# An antibody Fv against a glutaredoxin domain

## The starting interface

Let's begin with the starting design, an antibody Fv whose loops sit across a strand, its neighboring loops and parts of the helices of its target. That target is a glutaredoxin domain-containing protein from a Chloroflexota bacterium.

Here is the target: MSKVLVYSTIDCGYSTKLMEELDSSGIDYEKINLSLYPKRWDEVTIHTDGQKISPVMINGDDVTIGYNGLGCVY

And here is the starting design: VH: QVQLVQSGAEVKKPGASVKVSCRASGYNIAKRGMHWVRQAPGQGLEWMGWSDPKEDNTNYTQKFQGRVTLTTDTSINTAYMELSRLRPDDTAVYYCARNLQQSHDNLYFDPWGQGTLVTVSS VL: QSVLTQPPSASGSPGQSVTISCTGTSNDGGRNNYVSWYQHHPGKAPKLMIYEVSKRASGVPDRFSGSKSGNTASLTVSGLQAEDEADYYCNSLTKGEGGVFGGGTKLTVL

Structure prediction before any mutation:
């Protein structure tokens, strides 16, 4: 069973809000901190037409870009 | 018990390089990140960078870009920090420290090596 | 460059409590769990005391506690003992710098 992945960056309010919502909903997820692992941006940009945007949530085949359509751009 | 044992003190001239080793026991060095931190005389702790060999991920602060190289030899469970083009203000105690947790979200330092004094003088 | 600001010194008598502040931690609205605290006796390796803001590392007495409010993290040492005399450093993740140490606080037990 695939685990929910949340790609985040430090100092991104939208990343924080997404994770707060997931936590309050009791949803298990693995955090991937792109500020610590910048090479892993490639796992995000394949879904965003090359745009470095945070957060991105991957749940199996479902990819959610941003929080309510908003994110931090790099 | 996890332990990090560093190489002995070094005396270098300006312009030389130094390579400090950090031998781990009690865990597989390939499974955790390794940090390098220094302390110059009368100064606080200064994080230099880290390497996570599992992820092939290495980051340095901008101050050390181009002068520091972090490598790992997993066959002897040893990490290395090499600092080139040494200056007198590189005189410091250099520490290795293991990243506490295997995660993609945080950096905490436990345990630390005993430190290696590098003295750079004419 | 990001800066974590600590007072350069703090002091207390045996049995008292002392709080050391660290300002300039991550500004994700106080939900950043990346703050850690290190004790450094000169001549020895630093030792992890507190991680994830408030969790004590293995073997650390419960008289050491950590907290955070906004951009300020705090280390509180209660029931001060002579062996607590050391330098204390906070560390946090900051934008663009990975791990950053505060300037350090020299704790003197009077």
């Amino acid at each position: 069973m695939s685990k929910v992945l949340v790609y985040s960056t430090i100092d991104c309010g939208y990343s924080t809000k997404l994770m707060e919502e997931l936590d309050s909903s009791g949803i298990d997820y693995e955090k991937i901190n792109l500020s610590l692992y910048p090479k892993r941006w490639d796992e995000v940009t394949i879904h965003t037409d090359g745009q470095k945007i945070s957060p991105v949530m991957i749940n199996g085949d479902d990819v959610t870009i941003g929080y309510n359509g908003l994110g931090c751009v790099y | 018990q996890v332990q990090l044992v560093q190489s002995g003190a070094e005396v270098k001239k300006p312009g030389a390089s130094v390579k400090v080793s950090c031998r781990a026991s009690g865990y597989n060095i390939a499974k955790r990140g390794m940090h390098w931190v220094r302390q110059a005389p009368g100064q606080g702790l200064e994080w230099m960078g880290w390497s996570d060999p599992k992820e092939d991920n290495t980051n340095y602060t901008q101050k050390f870009q181009g002068r520091v190289t972090l490598t790992t030899d997993t066959s002897i469970n040893t990490a290395y920090m090499e600092l080139s083009r040494l200056r007198p203000d590189d005189t410091a105690v250099y520490y290795c420290a293991r990243n506490l947790q295997q995660s993609h979200d945080n950096l905490y330092f436990d345990p630390w090596g005993q430190g290696t004094l590098v003295t750079v003088s004419s | 460059q990001s800066v974590l600001t600590q007072p350069p010194s703090a002091s207390g008598s045996p049995g008292q409590s002392v709080t050391i502040s660290c300002t300039g931690t991550s500004n994700d609205g106080g939900r950043n769990n990346y703050v850690s605290w290190y004790q450094h006796h000169p001549g020895k390796a630093p030792k992890l005391m507190i991680y994830e803001v408030s969790k004590r590392a293995s073997g650390v007495p419960d008289r050491f506690s950590g907290s955070k409010s906004g951009n300020t993290a705090s280390l509180t040492v209660s029931g001060l003992q002579a062996e607590d005399e050391a330098d204390y450093y906070c560390n946090s993740l900051t934008k663009g710098e990975g791990g950053v140490f505060g300037g350090g606080t020299k704790l003197t037990v009077l």

I'll mark binder residues HC for heavy chain and LC for light chain, numbering sequentially along each rather than by an antibody scheme. Every structure and every effect on binding here is a computational prediction, and none has been measured.

On the heavy side, HC W50, E55 and N57 gather around target Y37, and HC D52 hydrogen bonds to it. HC H104 lies against target I32 and Y37 and pairs its backbone with that of target N33. Nearby, HC E55, D56 and D105 form salt bridges with target R40, K39 and K31, respectively. HC L107 and LC L93 cover target L36, while LC R31 reaches target E20.

Each candidate adds mutations to the best design so far, which I'll call the working design, and is compared with it.

## The CDR3 loops and the light-chain edge

With HC H104Y and LC G98L, binding is predicted to improve. The tyrosine keeps the histidine's packing on target I32 and Y37 and its backbone bond to N33, but gives up hydrogen bonds to target E30 and R40. HC E55 also loses its salt bridge, and HC N59 its bond to the backbone of target L36. In return, LC L98 rests against target L36, where glycine made no lasting contact. Added nonpolar burial may outweigh the polar losses, though we can't divide the credit. Both mutations go into the working design.

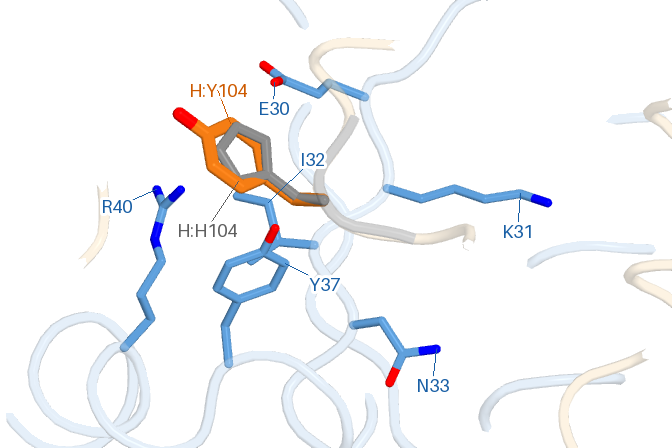
HC H104Y is shown near target E30, I32, N33, Y37 and R40, with the old side chain gray, the new one orange and target residues blue. These views use one predicted model apiece and draw its polar contacts as dashes; only those that persist from model to model count as bonds in the text.

With LC R31D and LC T94S introduced, the predicted affinity falls. The arginine only grazes target T16 and E20 by now, and the aspartate has no steady partner at all. The serine brushes target I10, as threonine does, and also D11. An acid may be unwelcome near target E20, but these contacts are too faint to settle the cause. We keep neither mutation.

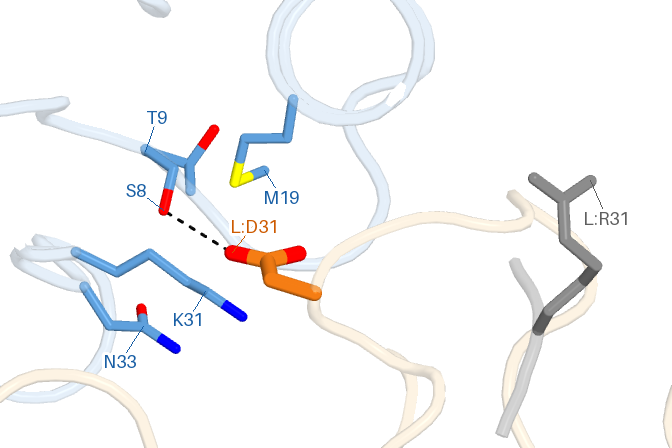
LC R31D is shown with target S8, T9, M19, K31 and N33, the old binder laid onto the new pose.

## The heavy chain at target Y37, K39 and R40

The next candidate carries HC D56Y and HC S103P, and its computed effect on binding is strongly unfavorable. In the working design, HC D56 holds target K39 through a salt bridge and a backbone hydrogen bond, while HC S103 has a backbone hydrogen bond with target Y37. The candidate can't be placed reliably, so we have only those old contacts to reason from. Tyrosine removes a charge and adds bulk, and proline constrains the loop and lacks an amide hydrogen. Either could do the damage.

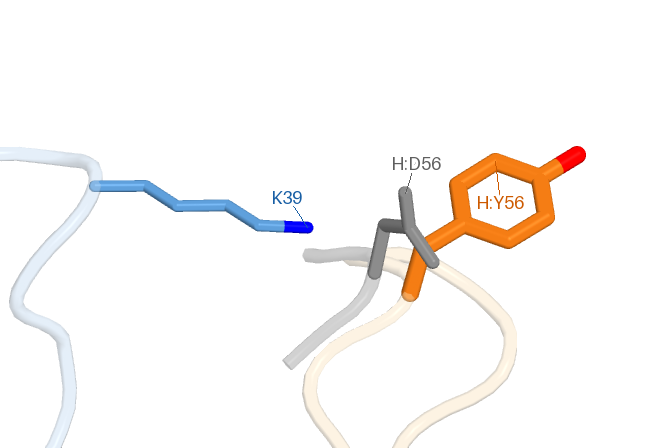
HC D56Y is shown beside target K39.

For the variant with HC E55R and HC Y104L, modelled affinity probably sinks below that of the working design. Both original residues lean on target Y37, and HC Y104 also meets target I32 and N33. Again, the new pose is uncertain. I'd suspect the charge reversal, which puts an arginine close to target R40, but this pair can't separate the two mutations. The working design stands.

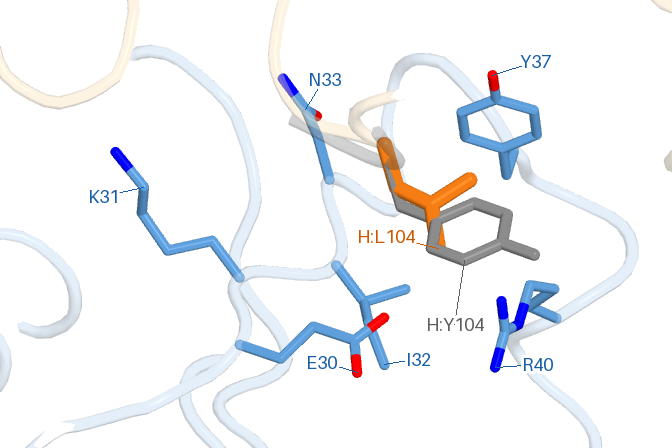
HC Y104L is shown among target E30, K31, I32, N33, Y37 and R40.

With HC D56S and LC D28E, predicted binding holds steady. The serine gives up the bonds to target K39 and merely skims it. LC E28, where aspartate had no regular contact, now lies against target I10 and D11 and hydrogen bonds to the D11 backbone, though this brings like charges together. Gains and losses may cancel, or the K39 salt bridge may simply be dispensable. We don't carry either mutation forward.

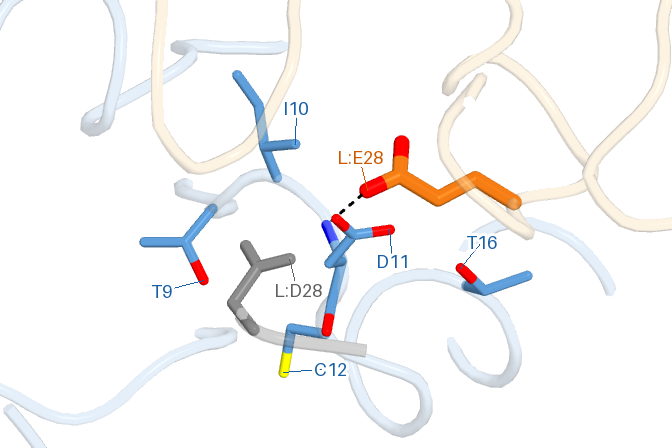
LC D28E is shown with target T9, I10, D11, C12 and T16, the old binder overlaid on the new pose.

## The heavy-chain CDR3 along the target strand

With HC D105T and LC K95R introduced, the computed affinity falls sharply. HC D105 ordinarily lies against target K31 and forms a salt bridge with it, and LC K95 rests on target D11. No trustworthy pose emerges for the candidate. Since arginine preserves the lysine's charge while threonine erases the aspartate's, losing the partner for target K31 is the likelier explanation.

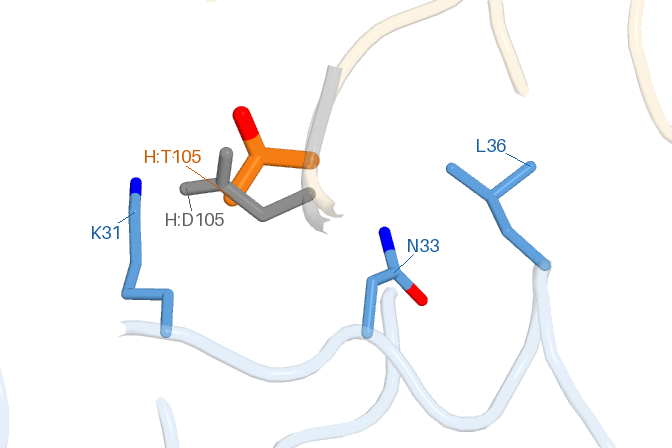
HC D105T is shown with target K31, N33 and L36.

Now take HC Y104R with LC E97D: the predicted effect is strongly unfavorable. LC E97 has no stable contact to lose, whereas HC Y104 covers target I32 and Y37. We can't say where the replacements settle. Still, arginine would bring a positive charge to a largely nonpolar patch flanked by target K31 and R40, which looks like a poor match.

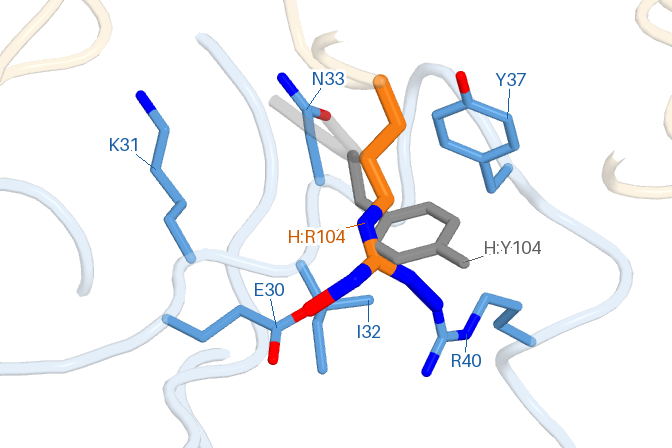
HC Y104R is shown with target K31, I32, N33, Y37 and R40.

The variant combining HC D105E, HC N106E and LC R31L probably drops below the working design in predicted affinity. Before the change, HC D105 pairs with target K31, HC N106 grazes target L36, and LC R31 grazes target T16 and E20. Afterward, the arrangement is too uncertain to read. Glutamate keeps the charge at HC 105, so side-chain length may matter there, but either companion mutation could be responsible.

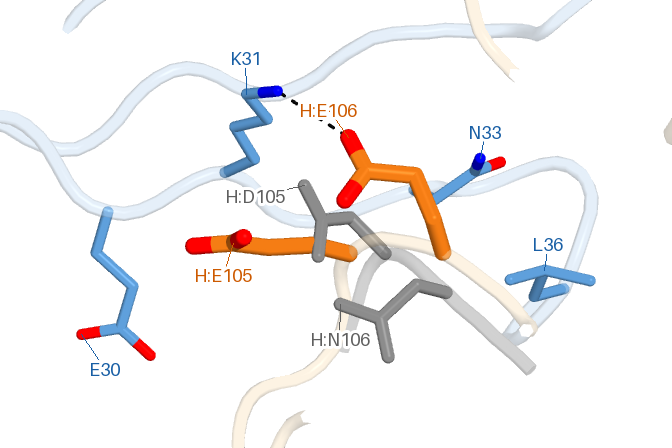
HC D105E and HC N106E are shown with target E30, K31, N33 and L36.

With HC W50Y and HC N106Y, binding is predicted to weaken greatly. The tryptophan offers target Y37 a broad aromatic face, and the asparagine sits at the edge of target L36. Without a dependable new pose, I can only suggest that a smaller ring supports Y37 less well, or that a ring at HC 106 crowds the loop. Nothing from this group of candidates enters the working design.

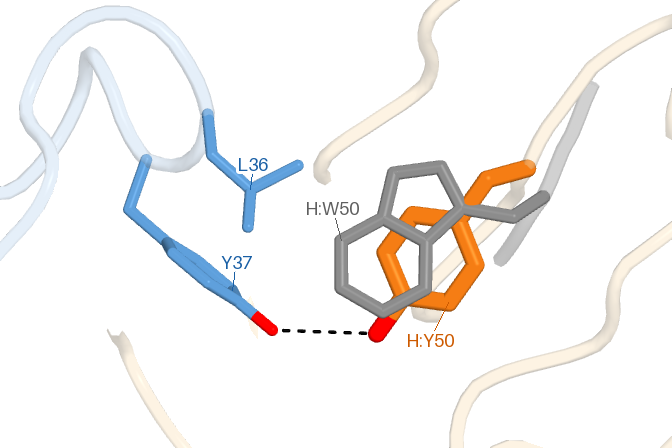
HC W50Y is shown beside target L36 and Y37.

## Around target L36 and I10

With LC T94S and LC L98P introduced, the modelled affinity falls. The contacts hardly explain it: proline still sits on target L36, as leucine does, and serine adds only a light touch on target D11 to the one on I10. Proline may cover L36 less fully or strain the loop. But LC T94S has now appeared in two weaker candidates, so it remains a suspect too. We leave both behind.

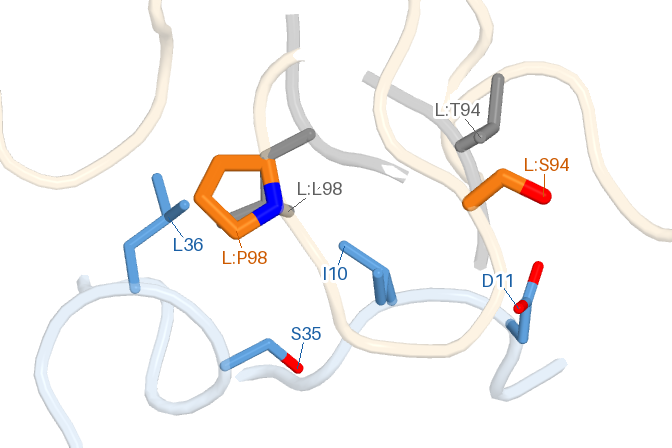
LC L98P and LC T94S are shown with target I10, D11, S35 and L36.

For HC D105I with HC N106W, the computed effect is strongly unfavorable. Isoleucine cannot replace the salt bridge to target K31, and tryptophan puts a large ring where asparagine just reaches target L36. The complex has no reliable pose, but the result fits our earlier suspicions about charge at HC 105 and bulk at HC 106. The working design stays as it is.

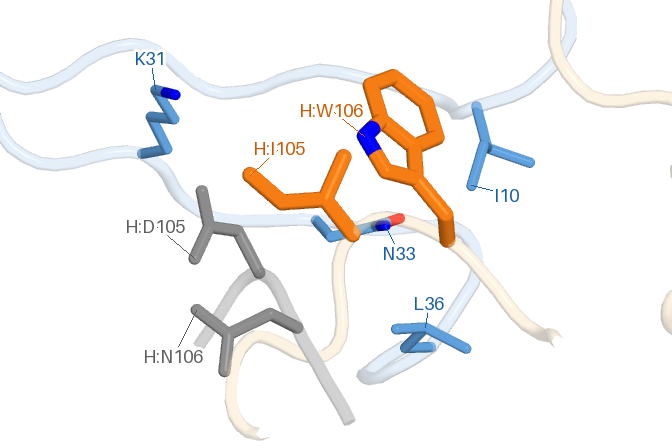
HC D105I and HC N106W are shown with target I10, K31, N33 and L36.

The variant with HC N59S, LC R31F and LC L98Y probably has lower predicted affinity than the working design. HC N59 and LC R31 make only glancing contacts, while LC L98 is seated on target L36. The new side chains can't be located with confidence. Perhaps tyrosine fits that spot less well than leucine, although with three mutations that is a guess. None is kept.

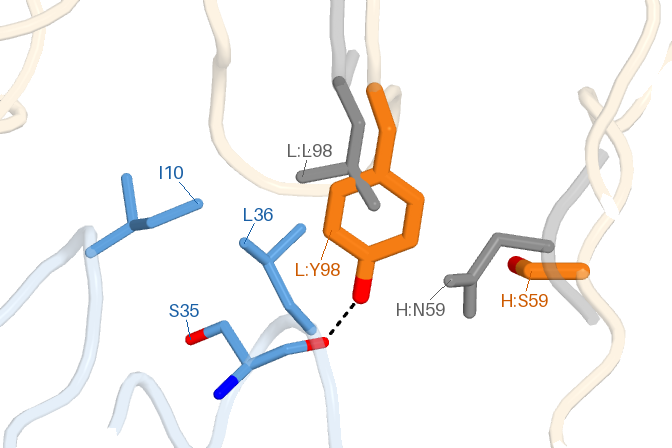
LC L98Y and HC N59S are shown with target I10, S35 and L36.

## The outer loops

With HC N28T, LC G30V and LC A57P, binding is predicted to improve. None of these positions holds a steady contact with the target, before or after. What changes is elsewhere: LC N32 now packs against target T16 and hydrogen bonds to it, while HC N57 stops packing on target Y37. Replacing a flexible glycine two residues from LC N32 may settle that loop in a useful shape, though no candidate isolates this. All three join the working design.

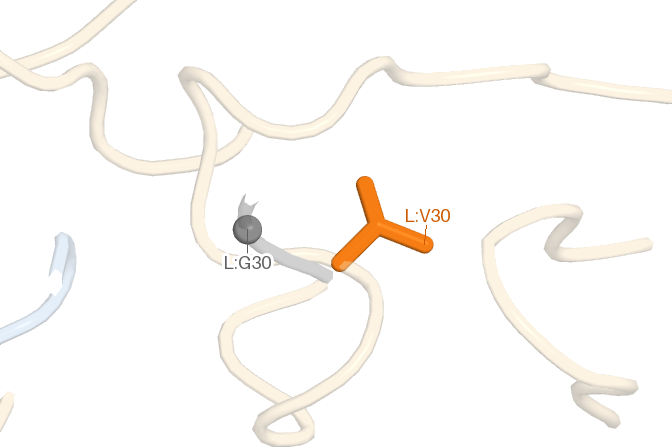
LC G30V is shown with the old binder laid onto the new pose and no target residue close enough to draw.

## The rim of target Y37

With HC Y104L and LC G96N introduced, the predicted affinity rises. Leucine keeps the packing on target I32 and Y37 and the backbone bond to N33, but drops a contact the tyrosine now makes with target R40. LC 96 has no steady contact either way. Around them, HC E55 regains its salt bridge to target R40, and HC D52 and N57 close in on target Y37. Backbone hydrogen bonds at HC S103 and D105 disappear, as does packing between LC R31 and target T16.

The smaller leucine may leave room for HC E55 to pair with target R40. Remember that Y104L fared worse alongside HC E55R, which makes that charge reversal more suspect, although the background has changed too. We carry HC L104 and LC N96 forward.

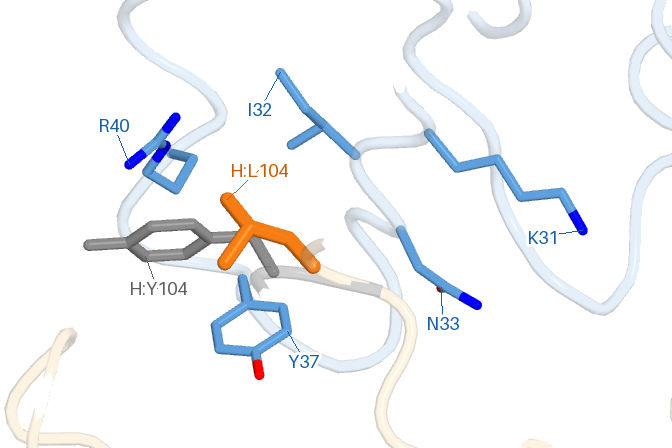
HC Y104L is shown with target K31, I32, N33, Y37 and R40.

Next come HC D52N, LC E52V and LC L93S, and the modelled effect is unfavorable. The asparagine preserves both the hydrogen bond and the packing with target Y37. The valine escapes a close approach to the like-charged target D23, but sacrifices a salt bridge to target K31. The serine still meets target I10, with much less nonpolar surface than leucine offers. The light-chain losses seem the likelier cause, and a new contact between HC L104 and target R40 doesn't rescue the candidate, so we set it aside.

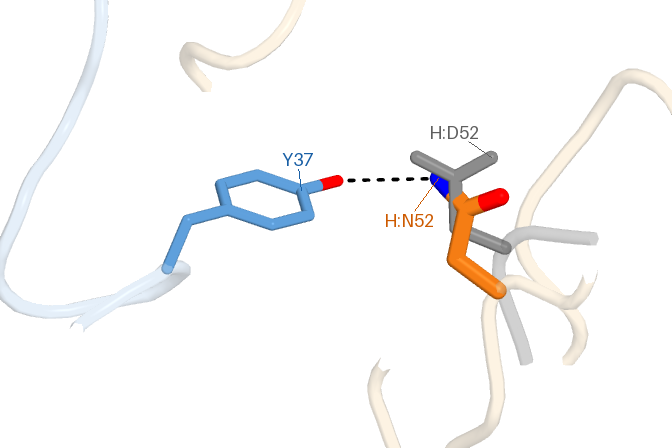
HC D52N is shown beside target Y37.

For the variant with HC N57Q and LC T94I, predicted affinity probably rises above that of the working design. Glutamine stays against target Y37 but loses the asparagine's bond to the target L36 backbone. Isoleucine, like threonine, only brushes target I10. Elsewhere, backbone hydrogen bonds return between HC S103 and target Y37 and between HC D105 and target N33. LC E52 no longer crowds target D23, though LC N33 loses a hydrogen bond to target E20. The mutated residues' own contacts don't explain the gain, which may come from a small reseating of the binder. We keep both.

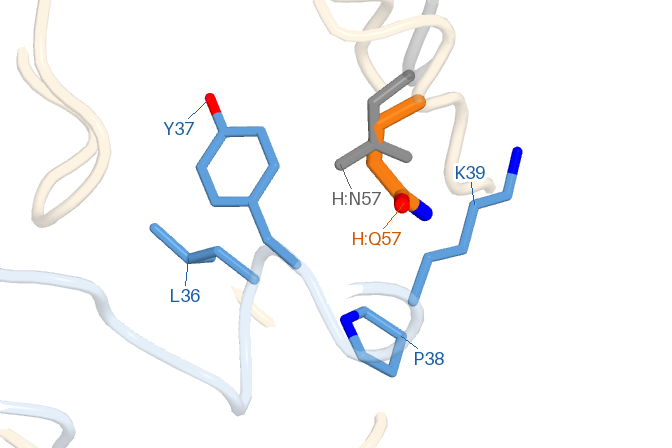
HC N57Q is shown with target L36, Y37, P38 and K39.

## The whole interface

That candidate is the best overall, and it is predicted to bind far better than the start, with a confidently modelled interface. It carries HC N28T, N57Q and H104L, together with LC G30V, A57P, T94I, G96N and G98L.

Here is its sequence: VH: QVQLVQSGAEVKKPGASVKVSCRASGYTIAKRGMHWVRQAPGQGLEWMGWSDPKEDQTNYTQKFQGRVTLTTDTSINTAYMELSRLRPDDTAVYYCARNLQQSLDNLYFDPWGQGTLVTVSS VL: QSVLTQPPSASGSPGQSVTISCTGTSNDGVRNNYVSWYQHHPGKAPKLMIYEVSKRPSGVPDRFSGSKSGNTASLTVSGLQAEDEADYYCNSLIKNELGVFGGGTKLTVL

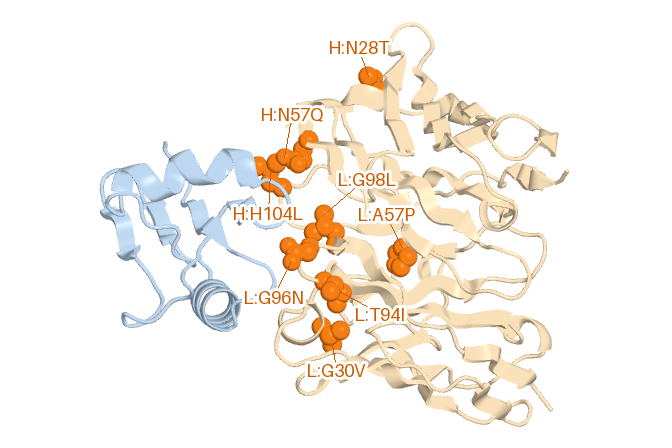
The whole final complex is shown with the target pale blue, the binder pale orange and side chains that differ from the start as orange spheres.

So what does this target want? The predictions favor enclosing target Y37 with a broad aromatic at HC 50, a hydrogen-bonding group at HC 52, and packing from HC E55 and Q57. At HC 104, they favor an uncharged side chain such as leucine over target I32 and Y37, with the backbone paired to target N33.

Around that center, they favor acids facing the target's bases: HC D105 at K31, HC E55 at R40 and, less decisively, HC D56 at K39. Leucines at HC 107, LC 93 and LC 98 suit target L36. On the light-chain edge, LC N32 bonds to target T16 and the I10 backbone, LC Y34 meets target I10 and N33, and LC K95 pairs with target D11.

The predictions argue against positive charge at HC 55 or 104, replacing HC D105, large rings at HC 106, and proline at HC 103 or LC 98. Each of those warnings comes from mutations made in combination, so treat it as an inference. And watch the positions that never settle on the target, because the predictions also favor some changes there, perhaps for how they seat the residues that do.